Side-chain replacements in a minibinder against a PadR domain

Target, a PadR N-terminal domain-containing transcription regulator from the TACK group: MTRPKRETEKVEDLVWKDLAPYIILALLEKEPLHGYGVKKKILELSHAKMGSTTIYAIIYSLMKLGLVEGVWQDRRKVYKLTDKGKYVLDISRKAISQTITA

Starting minibinder, 87 residues: SFDEIADELVEEMKDIRSDGSLSPKEKARKMIKVGRRAIELKNTKAFRRALPEFAKVFDNIDFDDDDEDIEILNKVEDVFEDYYDLL

Backbone model:
């Protein structure tokens, strides 16, 4: 007998899907990561399993917006924030903080 | 036809994923070759439909920092990058 997904798990999935671009920018602010590294970090934070197709689709969208770029670092293809990405993340963080704490 | 190309690609990837004679990393290397071929032939719509099968192999491997894992991950990154560049 399989147990249905709990309501809190359904809500968490919805939140992580909508926030994933912001979360990925925040992760990349801390250090450059390749896509597998992003996936592992997200799993550690939320226990949500986000597949490689979703993560790469988001990363590529962020690259097309000029917020993220791919670079070679220590024999790896990793993703890092551009200056525009840092700016967008900072504005987003401030806007959320002002709204929540106002 | 597009549907026939996509069906064949999906079935080829399913066959790789379910092949009990292959280790997880052997499956990954074969998936990379099949995905690379599809992208080189510009079968991007077919590859998009096969993406879930392609990704399942890599999502089930626990990669670390050794040279083999780094090489496999870089090749997977190349496939995704080239795919998204064609879109």
């Amino acid at each position: 007998m399989t147990r249905p997904k709990r309501e809190t798990e359904k809500v968490e999935d919805l939140v992580w899907k909508d926030l994933a671009p912001y979360i990925i920018l925040a992760l990349l602010e801390k250090e450059p990561l390749h896509g597998y590294g992003v996936k592992k970090k997200i799993l550690e934070l939320s226990h949500a399993k986000m597949g490689s197709t979703t993560i790469y689709a988001i990363i590529y969208s962020l690259m097309k917006l000029g917020l993220v770029e791919g670079v070679w670092q220590d024999r790896r293809k990793v993703y890092k924030l551009t200056d525009k990405g840092k700016y967008v993340l900072d504005i987003s963080r401030k806007a959320i903080s002002q709204t929540i704490t106002a | 036809s597009f549907d026939e190309i996509a069906d064949e690609l999906v079935e080829e990837m399913k066959d790789i994923r379910s092949d009990g004679s292959l280790s997880p990393k052997e499956k990954a290397r074969k998936m990379i070759k099949v995905g690379r071929r599809a992208i080189e032939l510009k079968n991007t719509k077919a590859f998009r439909r096969a993406l879930p099968e392609f990704a399942k192999v890599f999502d089930n491997i626990d990669f670390d920092d050794d040279d083999e894992d780094i090489e496999i991950l870089n090749k997977v990154e190349d496939v995704f990058e080239d795919y998204y560049d064609l879109l």

The site spanned the target's helical residues Tyr36, Lys39, Ser52, Thr53, Tyr56, Ala57 and Tyr60, together with Trp72, Arg75, Arg76, Lys77 and Tyr79 in and around its strands. The binder met it with helix 3, helix 4 and the loop between them. Every structure and binding effect here was computed, and none was measured. Each round was compared with the parent, the best design up to that point.

In round 1, the L51A mutation was predicted to spare affinity. Leu51, in the binder's helix 3, had rested against the target's Thr53, which alanine only grazed. That contact apparently contributed little, and the parent stayed.

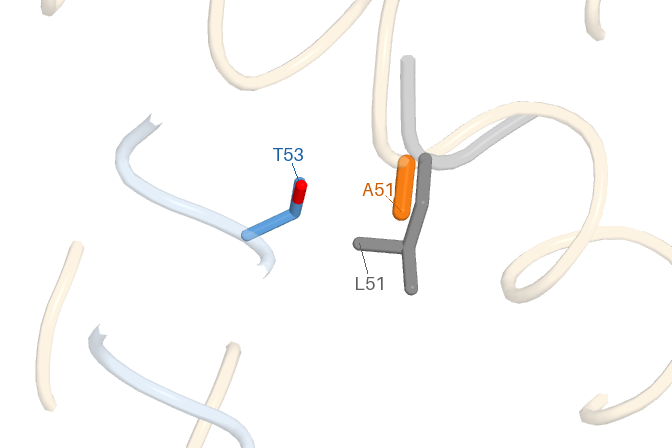
L51A beside the target's Thr53, with the old side chain gray, the new one orange and target residues blue. Throughout, dashed lines are the polar contacts of just the one model drawn; the text follows the consensus of the predictions, so the two can differ.

Round 2's D64G mutant was expected to bind more avidly than the parent. Asp64, in the binder's loop, had no lasting target contact, and glycine just brushed the target's Arg76. Glycine permits backbone angles that other residues disfavor, which may have helped the loop settle. D64G was carried forward.

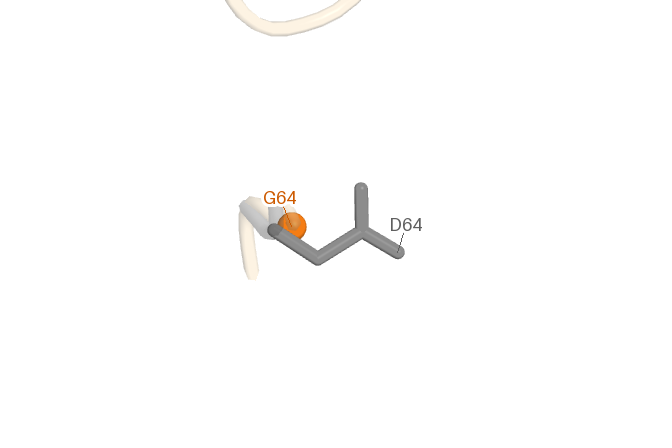
D64G, with no target residue near enough to draw.

Swapping in D59N and F63Y in round 3 left a much weaker predicted binder. Like the aspartate, the binder's Asn59 hydrogen-bonded to the target's Ser52, and it also bonded to Lys39, but no longer lay against Gly51. The binder's Tyr63 kept phenylalanine's contacts with the target's Tyr36. Losing a negative charge near a lysine may have mattered, though the two replacements were not separated.

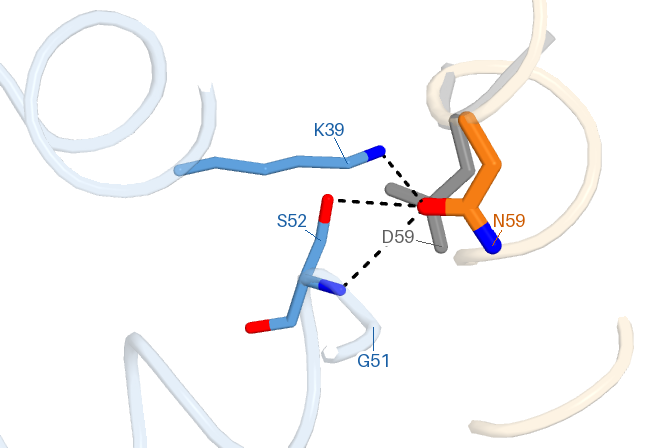
D59N with the target's Lys39, Gly51 and Ser52.

From the model, I'd call round 4's L51E a loser for binding. Glutamate added a hydrogen bond to the target's Thr53, but the binder's Asp59 lost contacts with Lys39 and the Ser52 backbone, and its Asp62 lost a bond to Tyr36. The new bond seemingly did not repay the disturbance further along the interface.

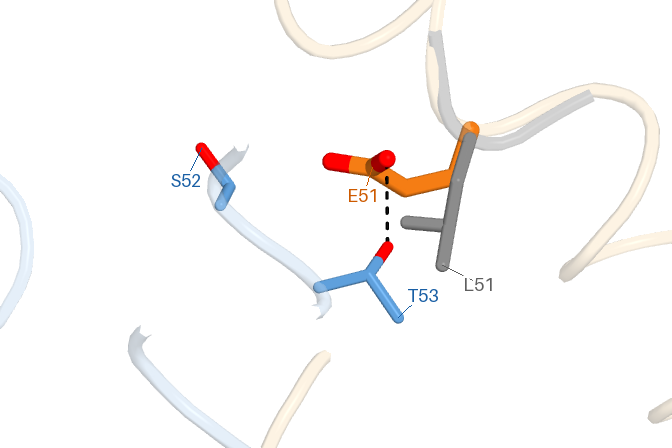
L51E near the target's Ser52 and Thr53, with the old binder laid onto the new pose.

In silico, round 5's L51Q, D65L and I70L together lowered affinity sharply. In the parent, the binder's Leu51 had touched the target's Thr53, while Asp65 formed a salt bridge with Arg76 and Ile70 leaned on that arginine. Leucine could not replace the charge pair, but the variant could not be placed reliably on the target, so the cause remained open.

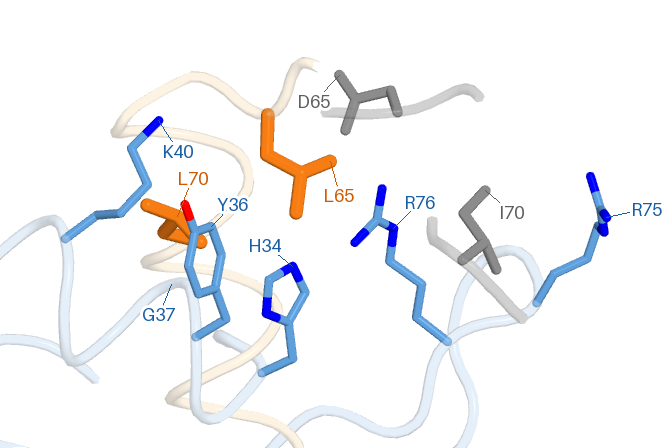
D65L and I70L laid onto the earlier pose, near the target's His34, Tyr36, Gly37, Lys40, Arg75 and Arg76.

According to the prediction, round 6's P52K and K75M variant bound better than the parent. Neither binder position held a steady target contact before or after. Elsewhere, the binder's Phe58 reached the target's Ser52 and Val76 reached Tyr56, while Tyr84 left Tyr56. Removing a proline may have relaxed helix 3, although neither replacement was tested alone. Both were carried forward.

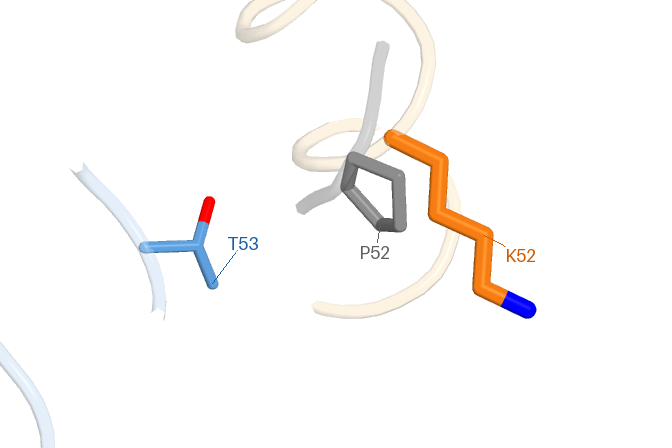
P52K near the target's Thr53.

The D59E and D62N mutations of round 7 compromised predicted affinity. The binder's Glu59 kept the salt bridge to the target's Lys39 and the bonds to Ser52, but lost its backbone bond to Lys39. Asn62 gave up aspartate's hydrogen bond to the target's Tyr36. Keeping the charge at position 59 was therefore insufficient in this pairing.

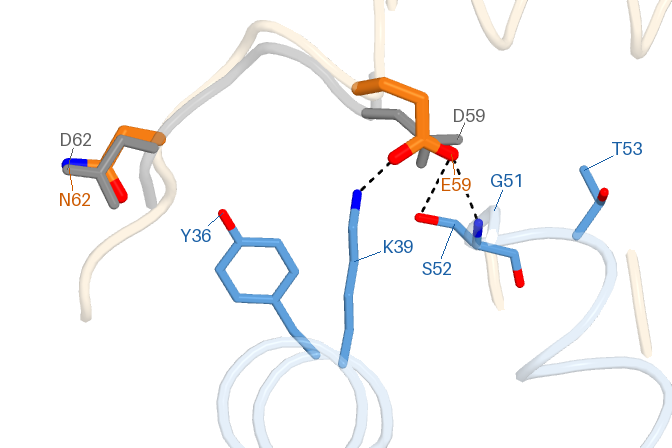
D59E and D62N with the target's Tyr36, Lys39, Gly51, Ser52 and Thr53.

Round 8's R36K and D85N mutant was expected to bind about as the parent did. These binder positions, in helices 2 and 4, stayed clear of the target with either side chain. The binder's Tyr84 gained a contact with the target's Ala57 to no evident benefit, and the parent was retained.

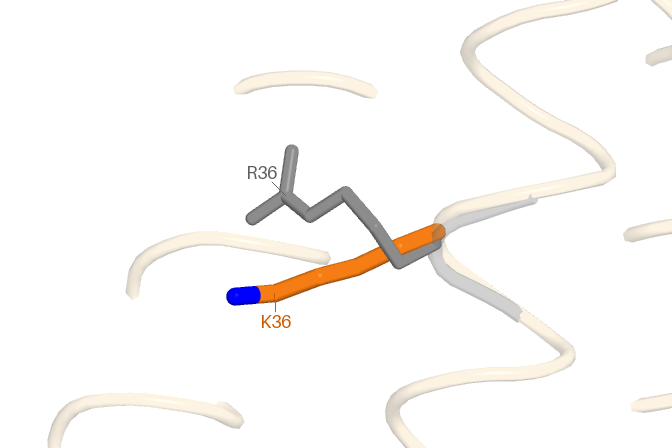
R36K, with no target residue within drawing range.

Introducing D59H, D67E and V76A in round 9 gave a far weaker modelled binder. The binder's His59 lost aspartate's salt bridge to the target's Lys39 and its bonds to Ser52. Glu67 preserved the salt bridge with the target's Arg75, while Ala76 lost valine's contact with Tyr56. Positions 59 and 76 were thus the likelier sources of the drop.

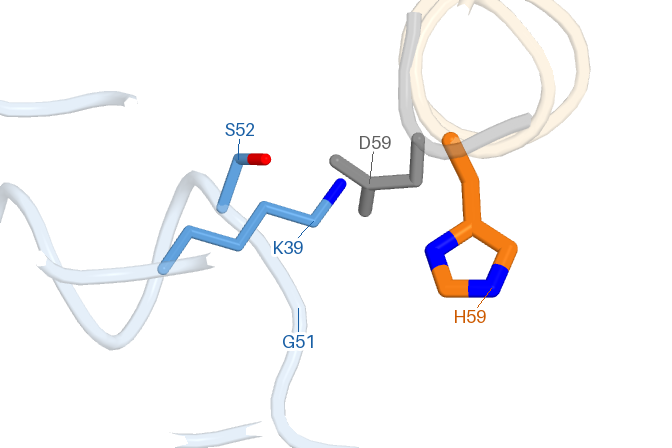
D59H beside the target's Lys39, Gly51 and Ser52.

I'd call round 10's G35M neutral for predicted binding. Neither glycine nor methionine at this position in the binder's helix 2 engaged the target, and the replacement was not kept.

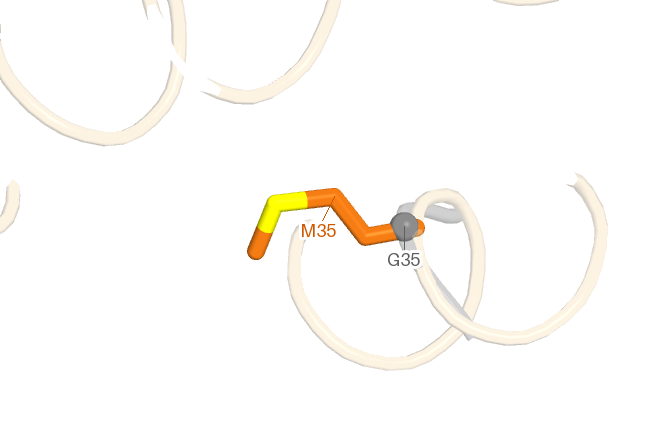
G35M, with no target residue close enough to show.

In silico, round 11's T44I and R48Q left affinity essentially unaltered. Both sat in the binder's helix 3 without steady target contacts, before or after, and the parent stood.

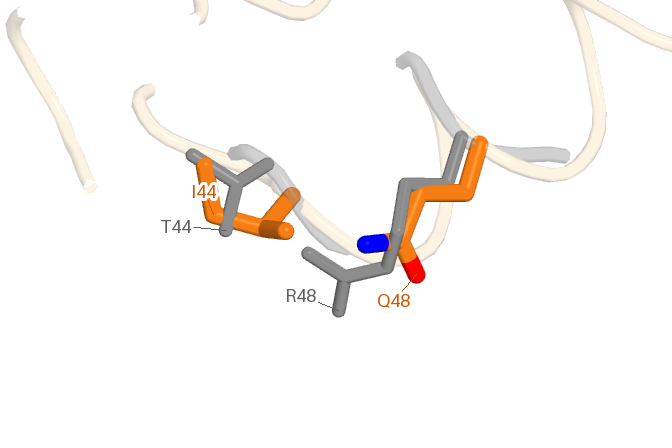
T44I and R48Q, with no target residue near enough to draw.

The prediction had round 12's F2N, T44I and E77T variant binding better than the parent. Binder positions 2 and 44 remained off the interface. Glu77, in helix 4, had hydrogen-bonded to the target's Tyr56, Tyr79 and Gly35 backbone, whereas threonine merely rested against the target's Lys77. Meanwhile the binder's Ala55 gained contact with Thr53, and Phe58 with Thr53 and Tyr56, although Asp59 and Asp62 each lost a hydrogen bond. Burying a carboxylate is costly, and a compact threonine may have let the surfaces close more snugly, but E77T was never isolated. All three were carried forward.

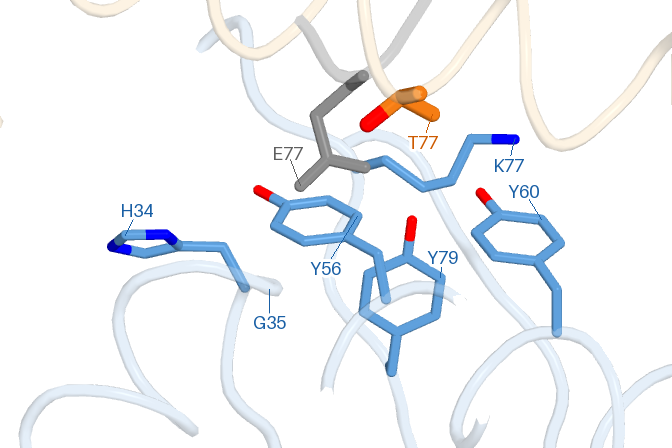
E77T among the target's His34, Gly35, Tyr56, Tyr60, Lys77 and Tyr79.

Round 13's A55M mutation reduced predicted affinity. The binder's Ala55 had fitted against the target's Thr53, while methionine lay on Ser52 instead, and the binder's Phe58 lost both Thr53 and Tyr56. Although Asp59 regained its salt bridge to the target's Lys39, the longer side chain probably pushed helix 3 out of its close fit.

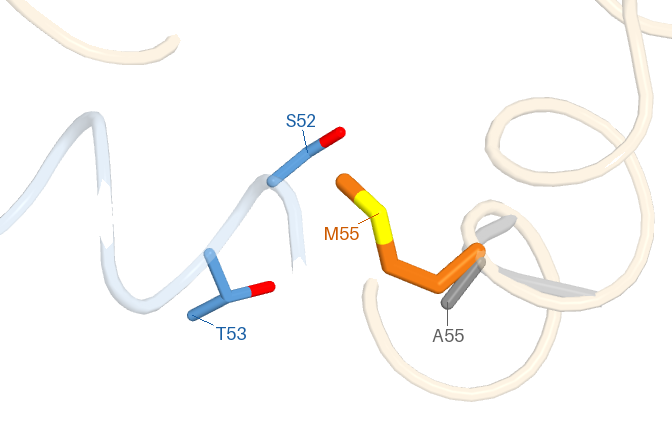
A55M near the target's Ser52 and Thr53, with the old binder laid onto the new pose.

Round 14's N74S mutant was expected to bind about as avidly as the parent. The binder's Ser74 still touched the target's Trp72 but lacked asparagine's hydrogen bond to the Arg75 backbone. That bond appeared dispensable, or was offset by the binder's Thr77 reaching Trp72. Asn74 was retained.

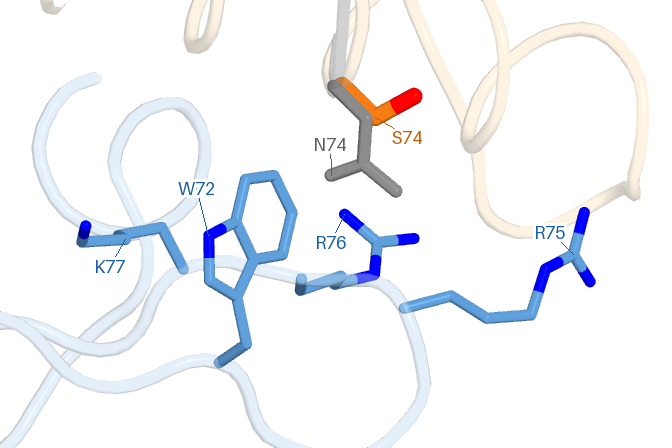
N74S with the target's Trp72, Arg75, Arg76 and Lys77.

Swapping in S23P and I70E in round 15 left a weaker predicted binder. Binder position 23 lay in a loop away from the target. Glu70 kept isoleucine's contacts with the target's Arg75 and Arg76 and added a salt bridge to Arg76, but the binder's Gly64 lost its backbone bond to that arginine. The exchange may have been unfavorable, or the proline may have strained the binder.

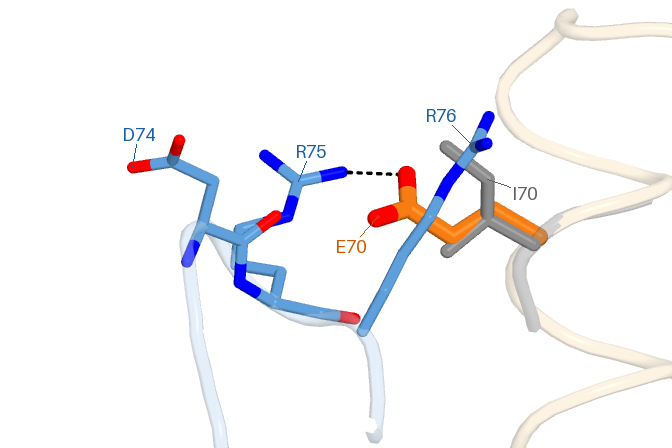
I70E beside the target's Asp74, Arg75 and Arg76.

On the computed result, I'd call round 16's T77Y a heavy loser for binding. Beyond threonine's contact with the target's Lys77, tyrosine reached Gly70 and Tyr79. However, the binder's Glu81 lost its salt bridge to Lys77 and its hydrogen bond and packing with Tyr60. The ring was probably too bulky to share this space.

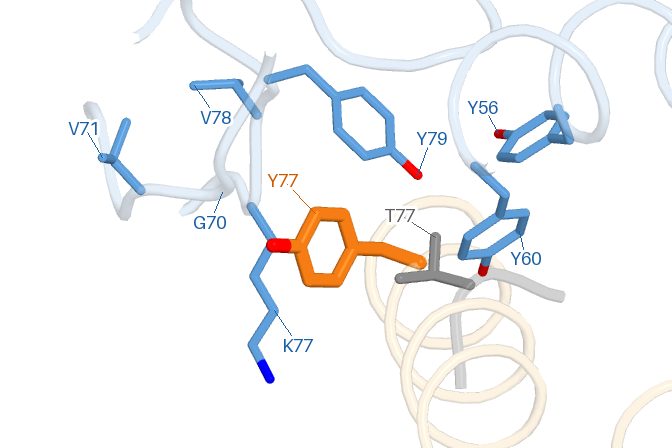
T77Y among the target's Tyr56, Tyr60, Gly70, Val71, Lys77, Val78 and Tyr79.

In silico, round 17's F54M and Y84M lowered affinity greatly. The binder's Phe54 had only skimmed the target's Thr53, and Met54 made no lasting contact. Tyr84 had hydrogen-bonded to the target's Ser61 and Ala57 backbone. Met84 lay against Tyr56, Ala57 and Tyr60 but had no hydroxyl for those bonds. The binder's Leu51, Ala55 and Phe58 also all left Thr53, a shift that either replacement could have caused.

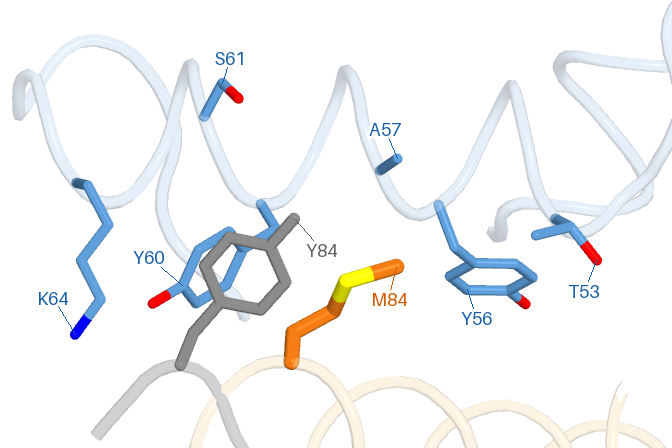
Y84M with the target's Thr53, Tyr56, Ala57, Tyr60, Ser61 and Lys64.

According to the prediction, round 18's I61W, T77N and L87A variant bound far worse than the parent. The binder's Trp61 kept the backbone bond to the target's Tyr36, Asn77 traded contact with Lys77 for a hydrogen bond to Tyr79, and Ala87 lost a marginal contact with Lys64. The binder's Ala55 and Phe58 again left Thr53, and Phe58 left Tyr56, suggesting a poorer fit that could not be assigned to one replacement.

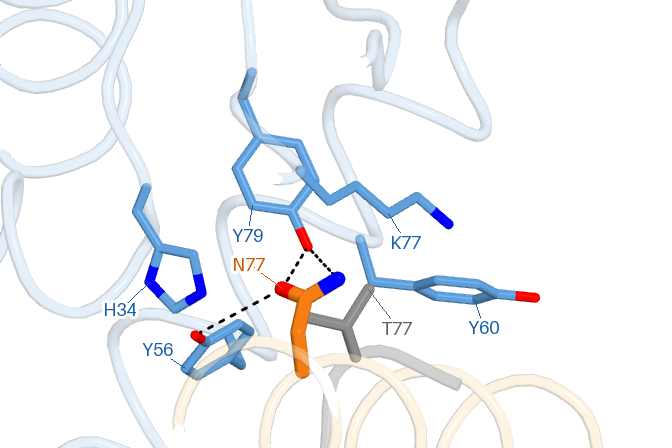
T77N with the target's His34, Tyr56, Tyr60, Lys77 and Tyr79.

The best design came from round 12 and carried F2N, T44I, P52K, D64G, K75M and E77T. Its interface was modelled with confidence, and it was predicted to bind far better than the starting design.

Final sequence: SNDEIADELVEEMKDIRSDGSLSPKEKARKMIKVGRRAIELKNIKAFRRALKEFAKVFDNIDFGDDDEDIEILNMVTDVFEDYYDLL

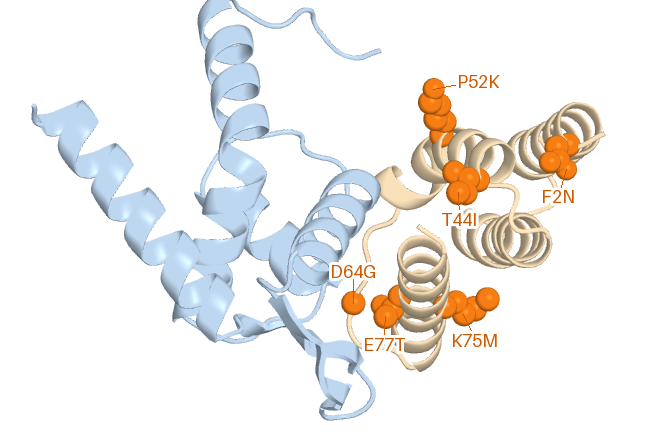
The final complex, with the target pale blue, the binder pale orange and side chains differing from the start as orange spheres.

The predictions favored close packing over the target's Thr53, Tyr56 and Tyr60, supplied by a small Ala55, aromatic Phe58 and Phe80, and Val76 on the binder. They favored a compact threonine at binder position 77, with Glu81 free to reach the target's Lys77 and Tyr60, and Tyr84 bonding to Ala57 and Ser61. In the binder's loop, glycine was preferred at 64, while the backbone at 61 and 63 held the target's Tyr36. Acidic Asp65 and Asp67 paired with the target's Arg76 and Arg75, with hydrophobic Ile70 alongside. Asp59, which bonded to the target's Ser52 and Thr53 backbone, looked worth keeping, though it was only ever replaced in combination. Binder positions 51 and 74 tolerated smaller side chains. The models disfavored bulk at 55 or 77, glutamate at 51, and new polar contacts gained at the expense of the surrounding fit.